Q: The target is a toprim domain-containing protein from Acholeplasma: MKEKLFIVEGTHDEAVLQQCIKGIKTISVGGSQIKEDVLDFLIHNQDKFEIVLLLDPDFPGEKIRKTLASKLSNPKHIFFDRKASISKNRKKVGIEHVDFKLIREMIQYEVKEQEIKTDLNIHTLYELGLTGQINSFNLRKVITDYYHIGHCNTKILLQRLTWLGLTKEDLVRVLNGASS
The starting minibinder is: MSSREQLRELMATPEYQRLPPENQDWVRRRAEALLRAGWRVSRVRASKRGFAAVVFRKDGRNYVIVARPVDANQ

This is the structural model for those sequences.
């Protein structure tokens, strides 16, 4: 059985996993820009490991995920969405409070990347009236309220709708229901 | 099973019910969004420390949300 290699965004996540699971192999990528030596290592050694992308479903994490998925041949995917706690320094608290059993169970789930079947892009949002129009604020509110996304700019809206796996048809259905 | 039925079943689990109200609300809101986006609940888990994980599946992908207790860990 191949040894697992976990790709995480930051060194804090890496440190917590290493404290929780003795001998776990991790690589942190240092943010949304992946270092070339890390990428070269993964590409040349991917057949020696079971590579697991353990990343948050936010913009930096999804950018890393997209890059690695395009260059690696079927990494496992885990979207790891946590209720953040605010420390006394008002910083987001990472994995450090996740129980070892929960971490182990998350690791047991296998996810193959599936071809993304979304037709959403900036033009689609414009066609639906979600950007660049007088009524766009109201229409965005319909969508963001329905999906609990929160108020955000067009770029962030597109990303959040995309990683929720939504299509133009989904959005049309919601917008048409609201106009009744 | 409908999205509404899956949400009711999630909220009825001991794992969900042990969460503090703020974390219950957060989990519910995330679950509603995922269910409306076509994800389905696959598994609900908790630890002795009261952490809860809800695993959603869609098109071969897993989406895991994790919430922690507030009062159970002093």
């Amino acid at each position: 059985m191949k040894e697992k290699l976990f790709i995480v965004e930051g060194t804090h996540d890496e440190a917590v996993l290493q404290q929780c699971i003795k001998g776990i192999k991790t690589i942190s990528v240092g943010g949304s820009q992946i270092k070339e030596d890390v990428l070269d290592f993964l590409i040349h050694n991917q057949d020696k490991f079971e590579i697991v992308l353990l990343l948050d479903p936010d913009f930096p994490g999804e950018k890393i995920r997209k890059t690695l998925a395009s260059k690696l041949s079927n990494p496992k995917h885990i979207f790891f969405d946590r209720k953040a706690s605010i420390s006394k320094n008002r910083k987001k608290v990472g994995i450090e409070h996740v129980d070892f059993k929960l971490i182990r169970e998350m690791i047991q789930y296998e996810v193959k990347e599936q071809e993304i079947k979304t037709d959403l892009n900036i033009h689609t949002l414009y066609e639906l009236g979600l950007t660049g129009q007088i009524n766009s604020f109201n229409l965005r509110k319909v969508i963001t309220d329905y999906y609990h996304i929160g108020h955000c700019n067009t770029k962030i809206l597109l990303q959040r709708l995309t990683w929720l796996g939504l299509t133009k048809e989904d959005l049309v259905r919601v917008l048409n229901g609201a106009s009744s | 099973m409908s999205s509404r039925e899956q949400l009711r079943e999630l909220m009825a689990t001991p794992e969900y019910q042990r969460l503090p109200p703020e974390n219950q609300d957060w989990v519910r809101r995330r679950a509603e969004a995922l269910l409306r986006a076509g994800w389905r609940v696959s598994r609900v888990r908790a630890s002795k420390r009261g952490f809860a994980a809800v695993v959603f599946r869609k098109d071969g992908r897993n989406y895991v949300i994790v919430a922690r207790p507030v009062d159970a860990n002093q």

A: All structures and binding changes here are computed predictions, not measurements.

Q: True or false: p.Leu34Tyr with p.Tyr63Glu costs the binder some binding.

A: True, predicted binding drops, and the starting design remains the incumbent. In binder strand 3, Tyr63 rests against target Pro57, Phe79 and Asp81 and hydrogen-bonds to Asp81. The mutant cannot be placed reliably. Glutamate removes the ring and may repel Asp81, though the helix 3 substitution at Leu34, which has no stable target contact, could also matter.

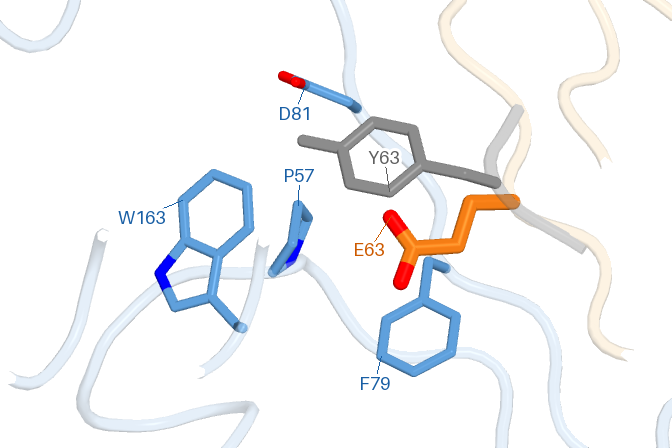
Binder p.Tyr63Glu, old side chain gray and new orange, with target Pro57, Phe79 and Asp81 in blue. Dashes in these pictures mark polar contacts in a single prediction; the description keeps to bonds found in a majority of the models.

Q: How does predicted affinity change with p.Val64Ile?

A: It rises, making this mutant the incumbent. Binder Val64, in strand 3, forms backbone hydrogen bonds with target Phe79 and Asp81 and touches Met106. Isoleucine keeps these and adds target Ile78 and Phe80. Its extra carbon probably fills hydrophobic space while its branched shape still suits a strand.

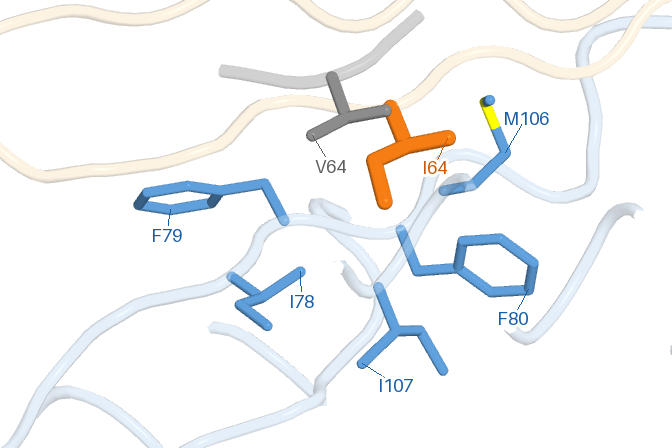
Binder p.Val64Ile with target Ile78, Phe80 and Met106.

Q: Would binding be better or worse after p.Arg57Leu, p.Ile64Tyr and p.Ala67Thr?

A: Far worse, the prediction says, with no dependable binding arrangement. Leucine cannot reproduce the hydrogen bond from binder Arg57, in strand 2, to target Gln108, and tyrosine may be too bulky for Ile64's niche. Binder Ala67 has no lasting contact to lose. The incumbent stays.

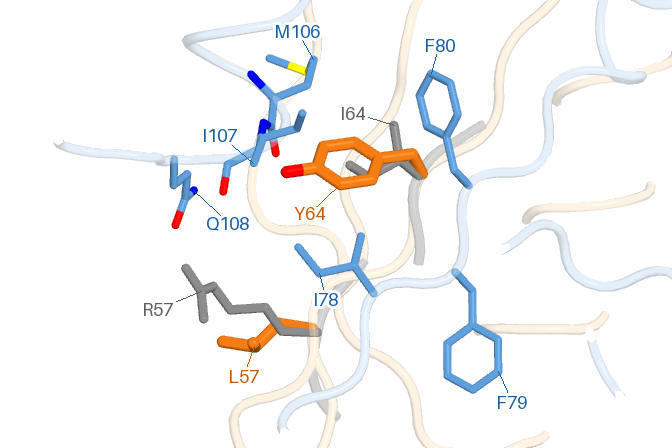
Binder p.Ile64Tyr and p.Arg57Leu with target Ile78, Phe80, Met106 and Gln108.

Q: Is binding preserved with p.Glu22Tyr and p.Phe51Leu?

A: No, it is predicted to weaken, so neither is kept. In binder strand 2, Phe51 lies against target Val93, His97 and Val98, whereas leucine reaches Val98 and Leu102. The binder shifts, its Ser47 leaves target Leu102, and its position 22 stops grazing target Ile86. Losing the broad ring at 51 is a plausible cause.

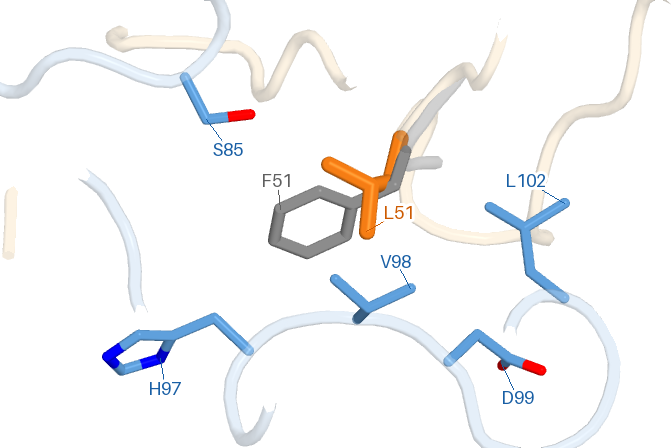
Binder p.Phe51Leu with target His97, Val98 and Leu102.

Q: Claim: the mutant with p.Ala53Ser and p.Ile64Pro beats the incumbent. Agree or disagree?

A: Disagree; modelled binding is far worse, and no trustworthy complex emerges. Proline lacks the amide hydrogen needed for pairing with the target strand. Serine adds polarity where binder Ala53, in strand 2, meets the target's hydrophobic Leu102 and Met106. Either could hurt, and both are dropped.

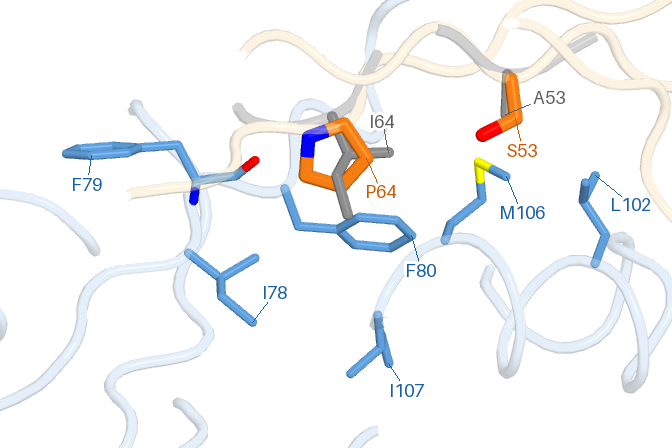
Binder p.Ile64Pro and p.Ala53Ser with target Phe79, Leu102 and Met106.

Q: Briefly, how does the mutant with p.Val55Ala and p.Arg61Met fare?

A: It fares better in the prediction and becomes the incumbent. Binder Ala55, in strand 2, brushes target Met106, where valine has no stable contact. Binder Met61 lies on target His77 and Phe79 as arginine does, perhaps suiting those rings better without a charge. Binder Arg45 also gains packing against target Glu105, and binder Ile64 against target Ile107. Neither substitution can take sole credit.

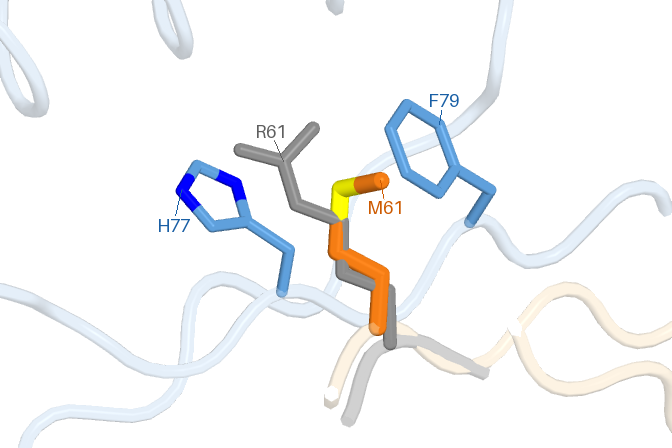
Binder p.Arg61Met with target His77 and Phe79.

Q: True or false: p.Glu22Val, p.Arg30Phe and p.Ile65Phe together cost binding.

A: True, the predicted loss is large, so the incumbent stands. Binder Arg30, in helix 3, forms a salt bridge with target Asp81, which binder Ile65 also touches; binder Glu22 has no regular partner. The mutant's placement is uncertain, but two nonpolar rings could crowd that carboxylate.

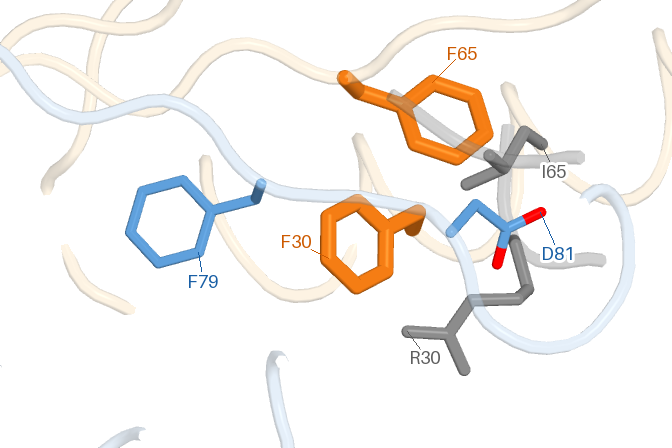
Binder p.Arg30Phe and p.Ile65Phe with target Phe79 and Asp81.

Q: Describe the change in predicted affinity from p.Trp26Phe, p.Glu32Arg, p.Phe51Tyr and p.Asn62Leu.

A: It rises, and all four carry forward. In binder strand 3, Leu62 keeps asparagine's backbone bonds to target His77 and Phe79 and its contact with Ile78, trading a hydrogen bond to Met106's backbone for packing against Ile107. Binder Tyr51 keeps target Val98 and exchanges Val93 and His97 for Ile95. Hydrophobic gains may help, but the contacts explain little: binder Phe26 only skims target Asp81, binder Arg32 has no stable contact, and binder Arg45 and Ile64 lose target Glu105 and Ile78, respectively.

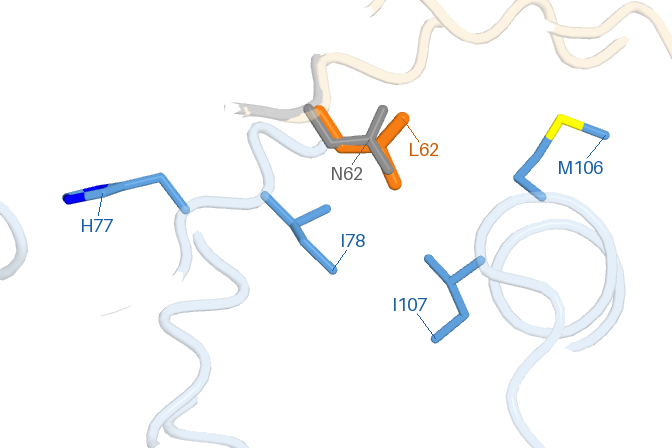
Binder p.Asn62Leu with target His77, Ile78 and Ile107.

Q: Better or worse after p.Ser47Phe and p.Tyr63Ile?

A: Far worse, as computed, and neither is retained. With no reliable complex, the causes are inferred: isoleucine lacks Tyr63's ring and its hydroxyl for target Asp81, while phenylalanine may not fit where binder Ser47, in strand 1, meets target Leu102.

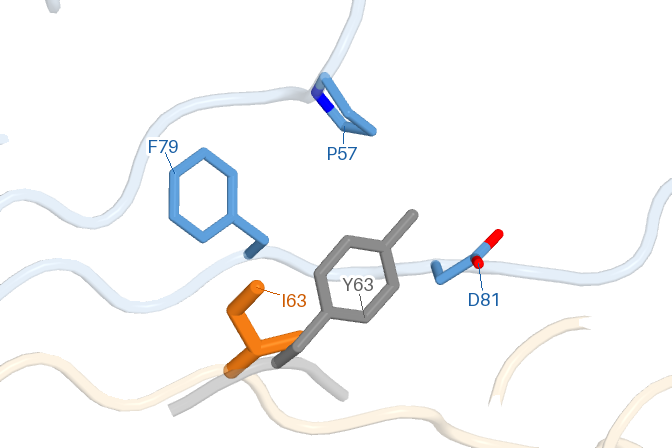
Binder p.Tyr63Ile with target Pro57, Phe79 and Asp81.

Q: Does binding survive p.Phe26Val, p.Arg45Ile and p.Ser47Asp?

A: Yes, predicted binding is essentially preserved, though the incumbent stays. In binder strand 1, Ile45 adds target Leu102 and Glu105 to arginine's Met106 contact, while binder Asp47 loosens against Leu102. Binder Val26 meets target Ala84 instead of skimming Asp81. Gains and losses may cancel.

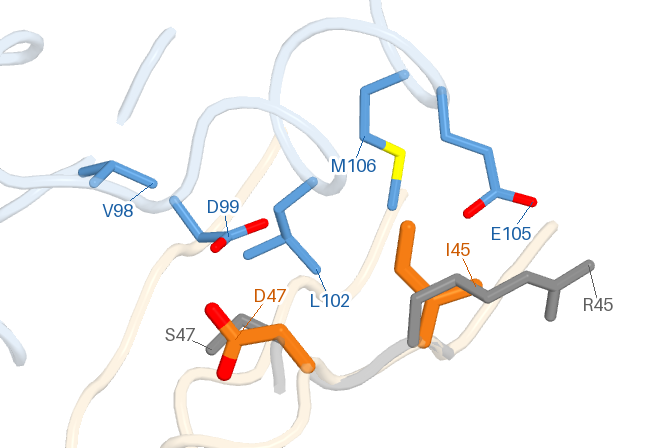
Binder p.Arg45Ile and p.Ser47Asp with target Leu102, Glu105 and Met106.

Q: Claim: p.Arg43Tyr, p.Arg49Asn, p.Ala52Arg and p.Leu62Phe make a better binder. Agree or disagree?

A: Disagree; expected binding is about equal, leaving the incumbent in place. Binder position 43 loses its hydrogen bond to target Gln108, 49 eases off Val98, 52 stops grazing Leu102, and 62 loses Ile107 but keeps its backbone pairing. New contacts from binder Asn23 and Phe26 to target Ala84 and Asp81 may compensate.

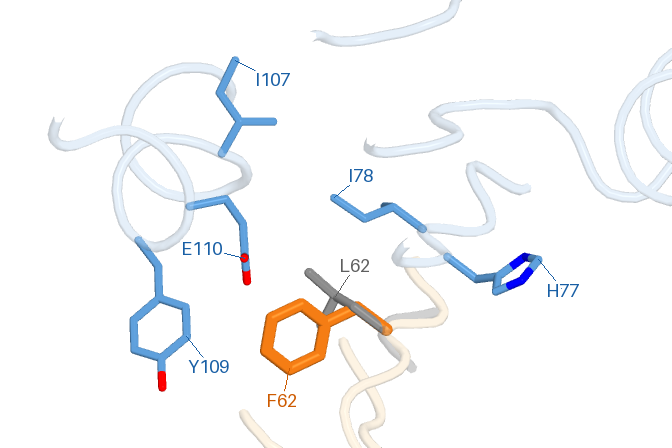
Binder p.Leu62Phe with target His77, Ile78 and Ile107.

Q: How does the mutant with p.Arg30Phe, p.Tyr63Ile and p.Ala67Val compare with the incumbent?

A: It fares far worse in the prediction, lacks a credible placement and is set aside. Binder Ala67 has no steady partner, but binder Arg30 and Tyr63 both bond to target Asp81. Replacing them with nonpolar groups probably leaves that charge poorly accommodated.

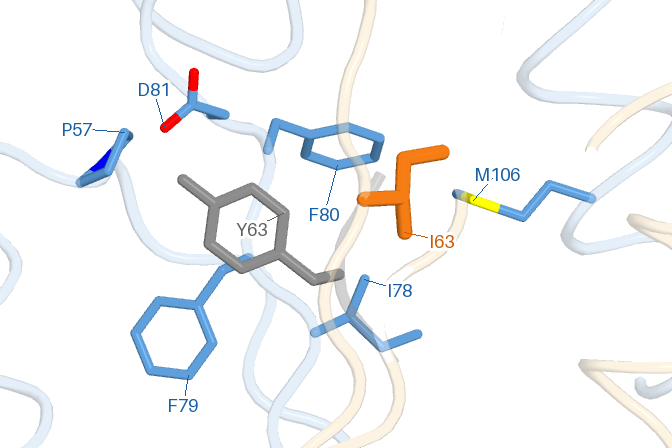
Binder p.Tyr63Ile with target Pro57, Phe79 and Asp81.

Q: True or false: p.Arg30Lys, p.Ser47Tyr, p.Ala55Ser and p.Val66Glu weaken binding.

A: True, as modelled, so none is kept. Binder Lys30 retains the salt bridge to target Asp81, but binder Tyr47 and Ser55 loosen against target Leu102 and Met106. Binder Glu66 adds a backbone bond to target Lys83 yet puts a charge against Phe80. Polarity on hydrophobic surfaces may outweigh the added contacts.

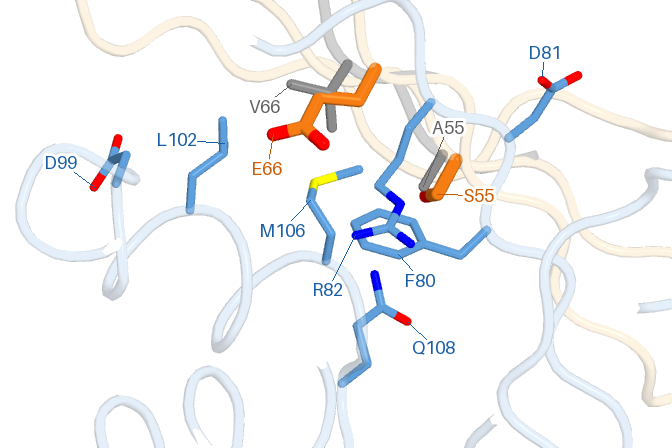
Binder p.Val66Glu and p.Ala55Ser with target Phe80, Asp81 and Met106.

Q: What happens to predicted affinity with p.Tyr51Glu, p.Ala52Met, p.Ala55Glu and p.Leu62Phe?

A: It falls, and the incumbent holds. The binder shifts; its positions 51, 52 and 62 lose target Ile95, Leu102 and Ile107, respectively. Binder Glu51 and Glu55 gain hydrogen bonds to target Asp99 and Gln108, but their charges beside target Val98 and Met106 may cost more than those bonds return.

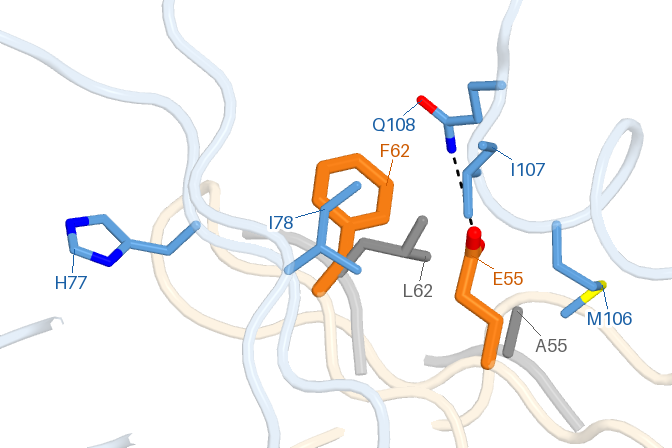
Binder p.Leu62Phe and p.Ala55Glu with target Ile78, Met106 and Gln108.

Q: Would binding be better or worse after p.Arg30Lys, p.Arg49Lys and p.Val70Ala?

A: Better, by prediction, and this mutant takes over. Binder Lys30 only brushes target Asp81, giving up the salt bridge. In the binder's loops, Lys49 leaves target Val98 to graze His97, and position 70 still has no stable contact. Binder Arg43 and Leu62 lose some packing, but binder Asn23 gains a hydrogen bond to target Ala84's backbone, and binder Phe26 settles against Asp81. Helix 3 may sit better, though the responsible substitution is unclear.

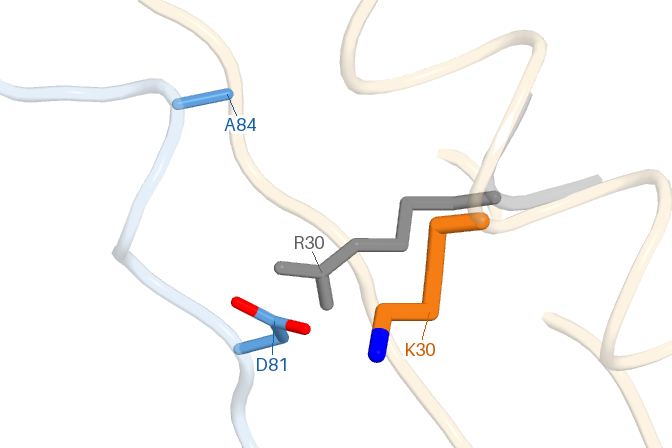
Binder p.Arg30Lys with target Asp81 and Ala84.

Q: Which design is best overall?

A: This incumbent, with a confidently modelled interface and far better predicted binding than the start. It carries p.Trp26Phe, p.Arg30Lys, p.Glu32Arg, p.Arg49Lys, p.Phe51Tyr, p.Val55Ala, p.Arg61Met, p.Asn62Leu, p.Val64Ile and p.Val70Ala.
Its sequence is: MSSREQLRELMATPEYQRLPPENQDFVRRKARALLRAGWRVSRVRASKKGYAAVAFRKDGMLYIIVARPADANQ

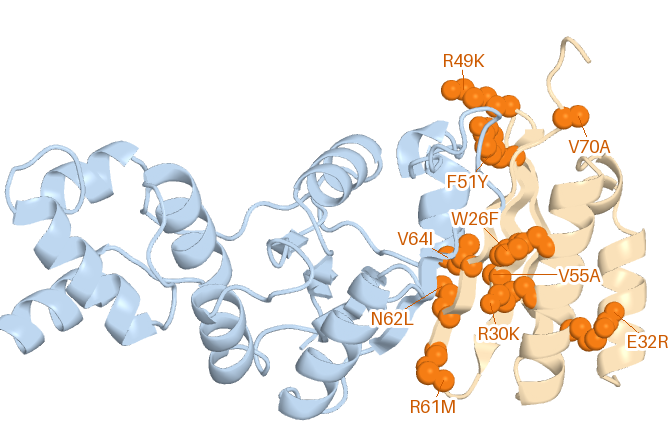
The final complex, with the target pale blue, the binder pale orange and substituted side chains as orange spheres.

Q: What does this target want from a binder?

A: The predictions favor a binder strand whose positions 62, 64 and 66 pair with the backbone of target His77, Phe79 and Asp81 and carry medium-sized hydrophobic side chains. Isoleucine at 64 has the clearest support, since every other substitution comes in a group. They also favor binder Tyr63 against target Pro57, Phe79 and Asp81, methionine at 61, an aromatic ring at 51, and small residues at 47, 53 and 55 near target Leu102 and Met106.

They disfavor replacing binder Tyr63, proline or tyrosine at 64, rings at 30 or 47, and glutamate at 51, 55 or 66. Binder position 30 seems to suit arginine or lysine, although its salt bridge appears dispensable.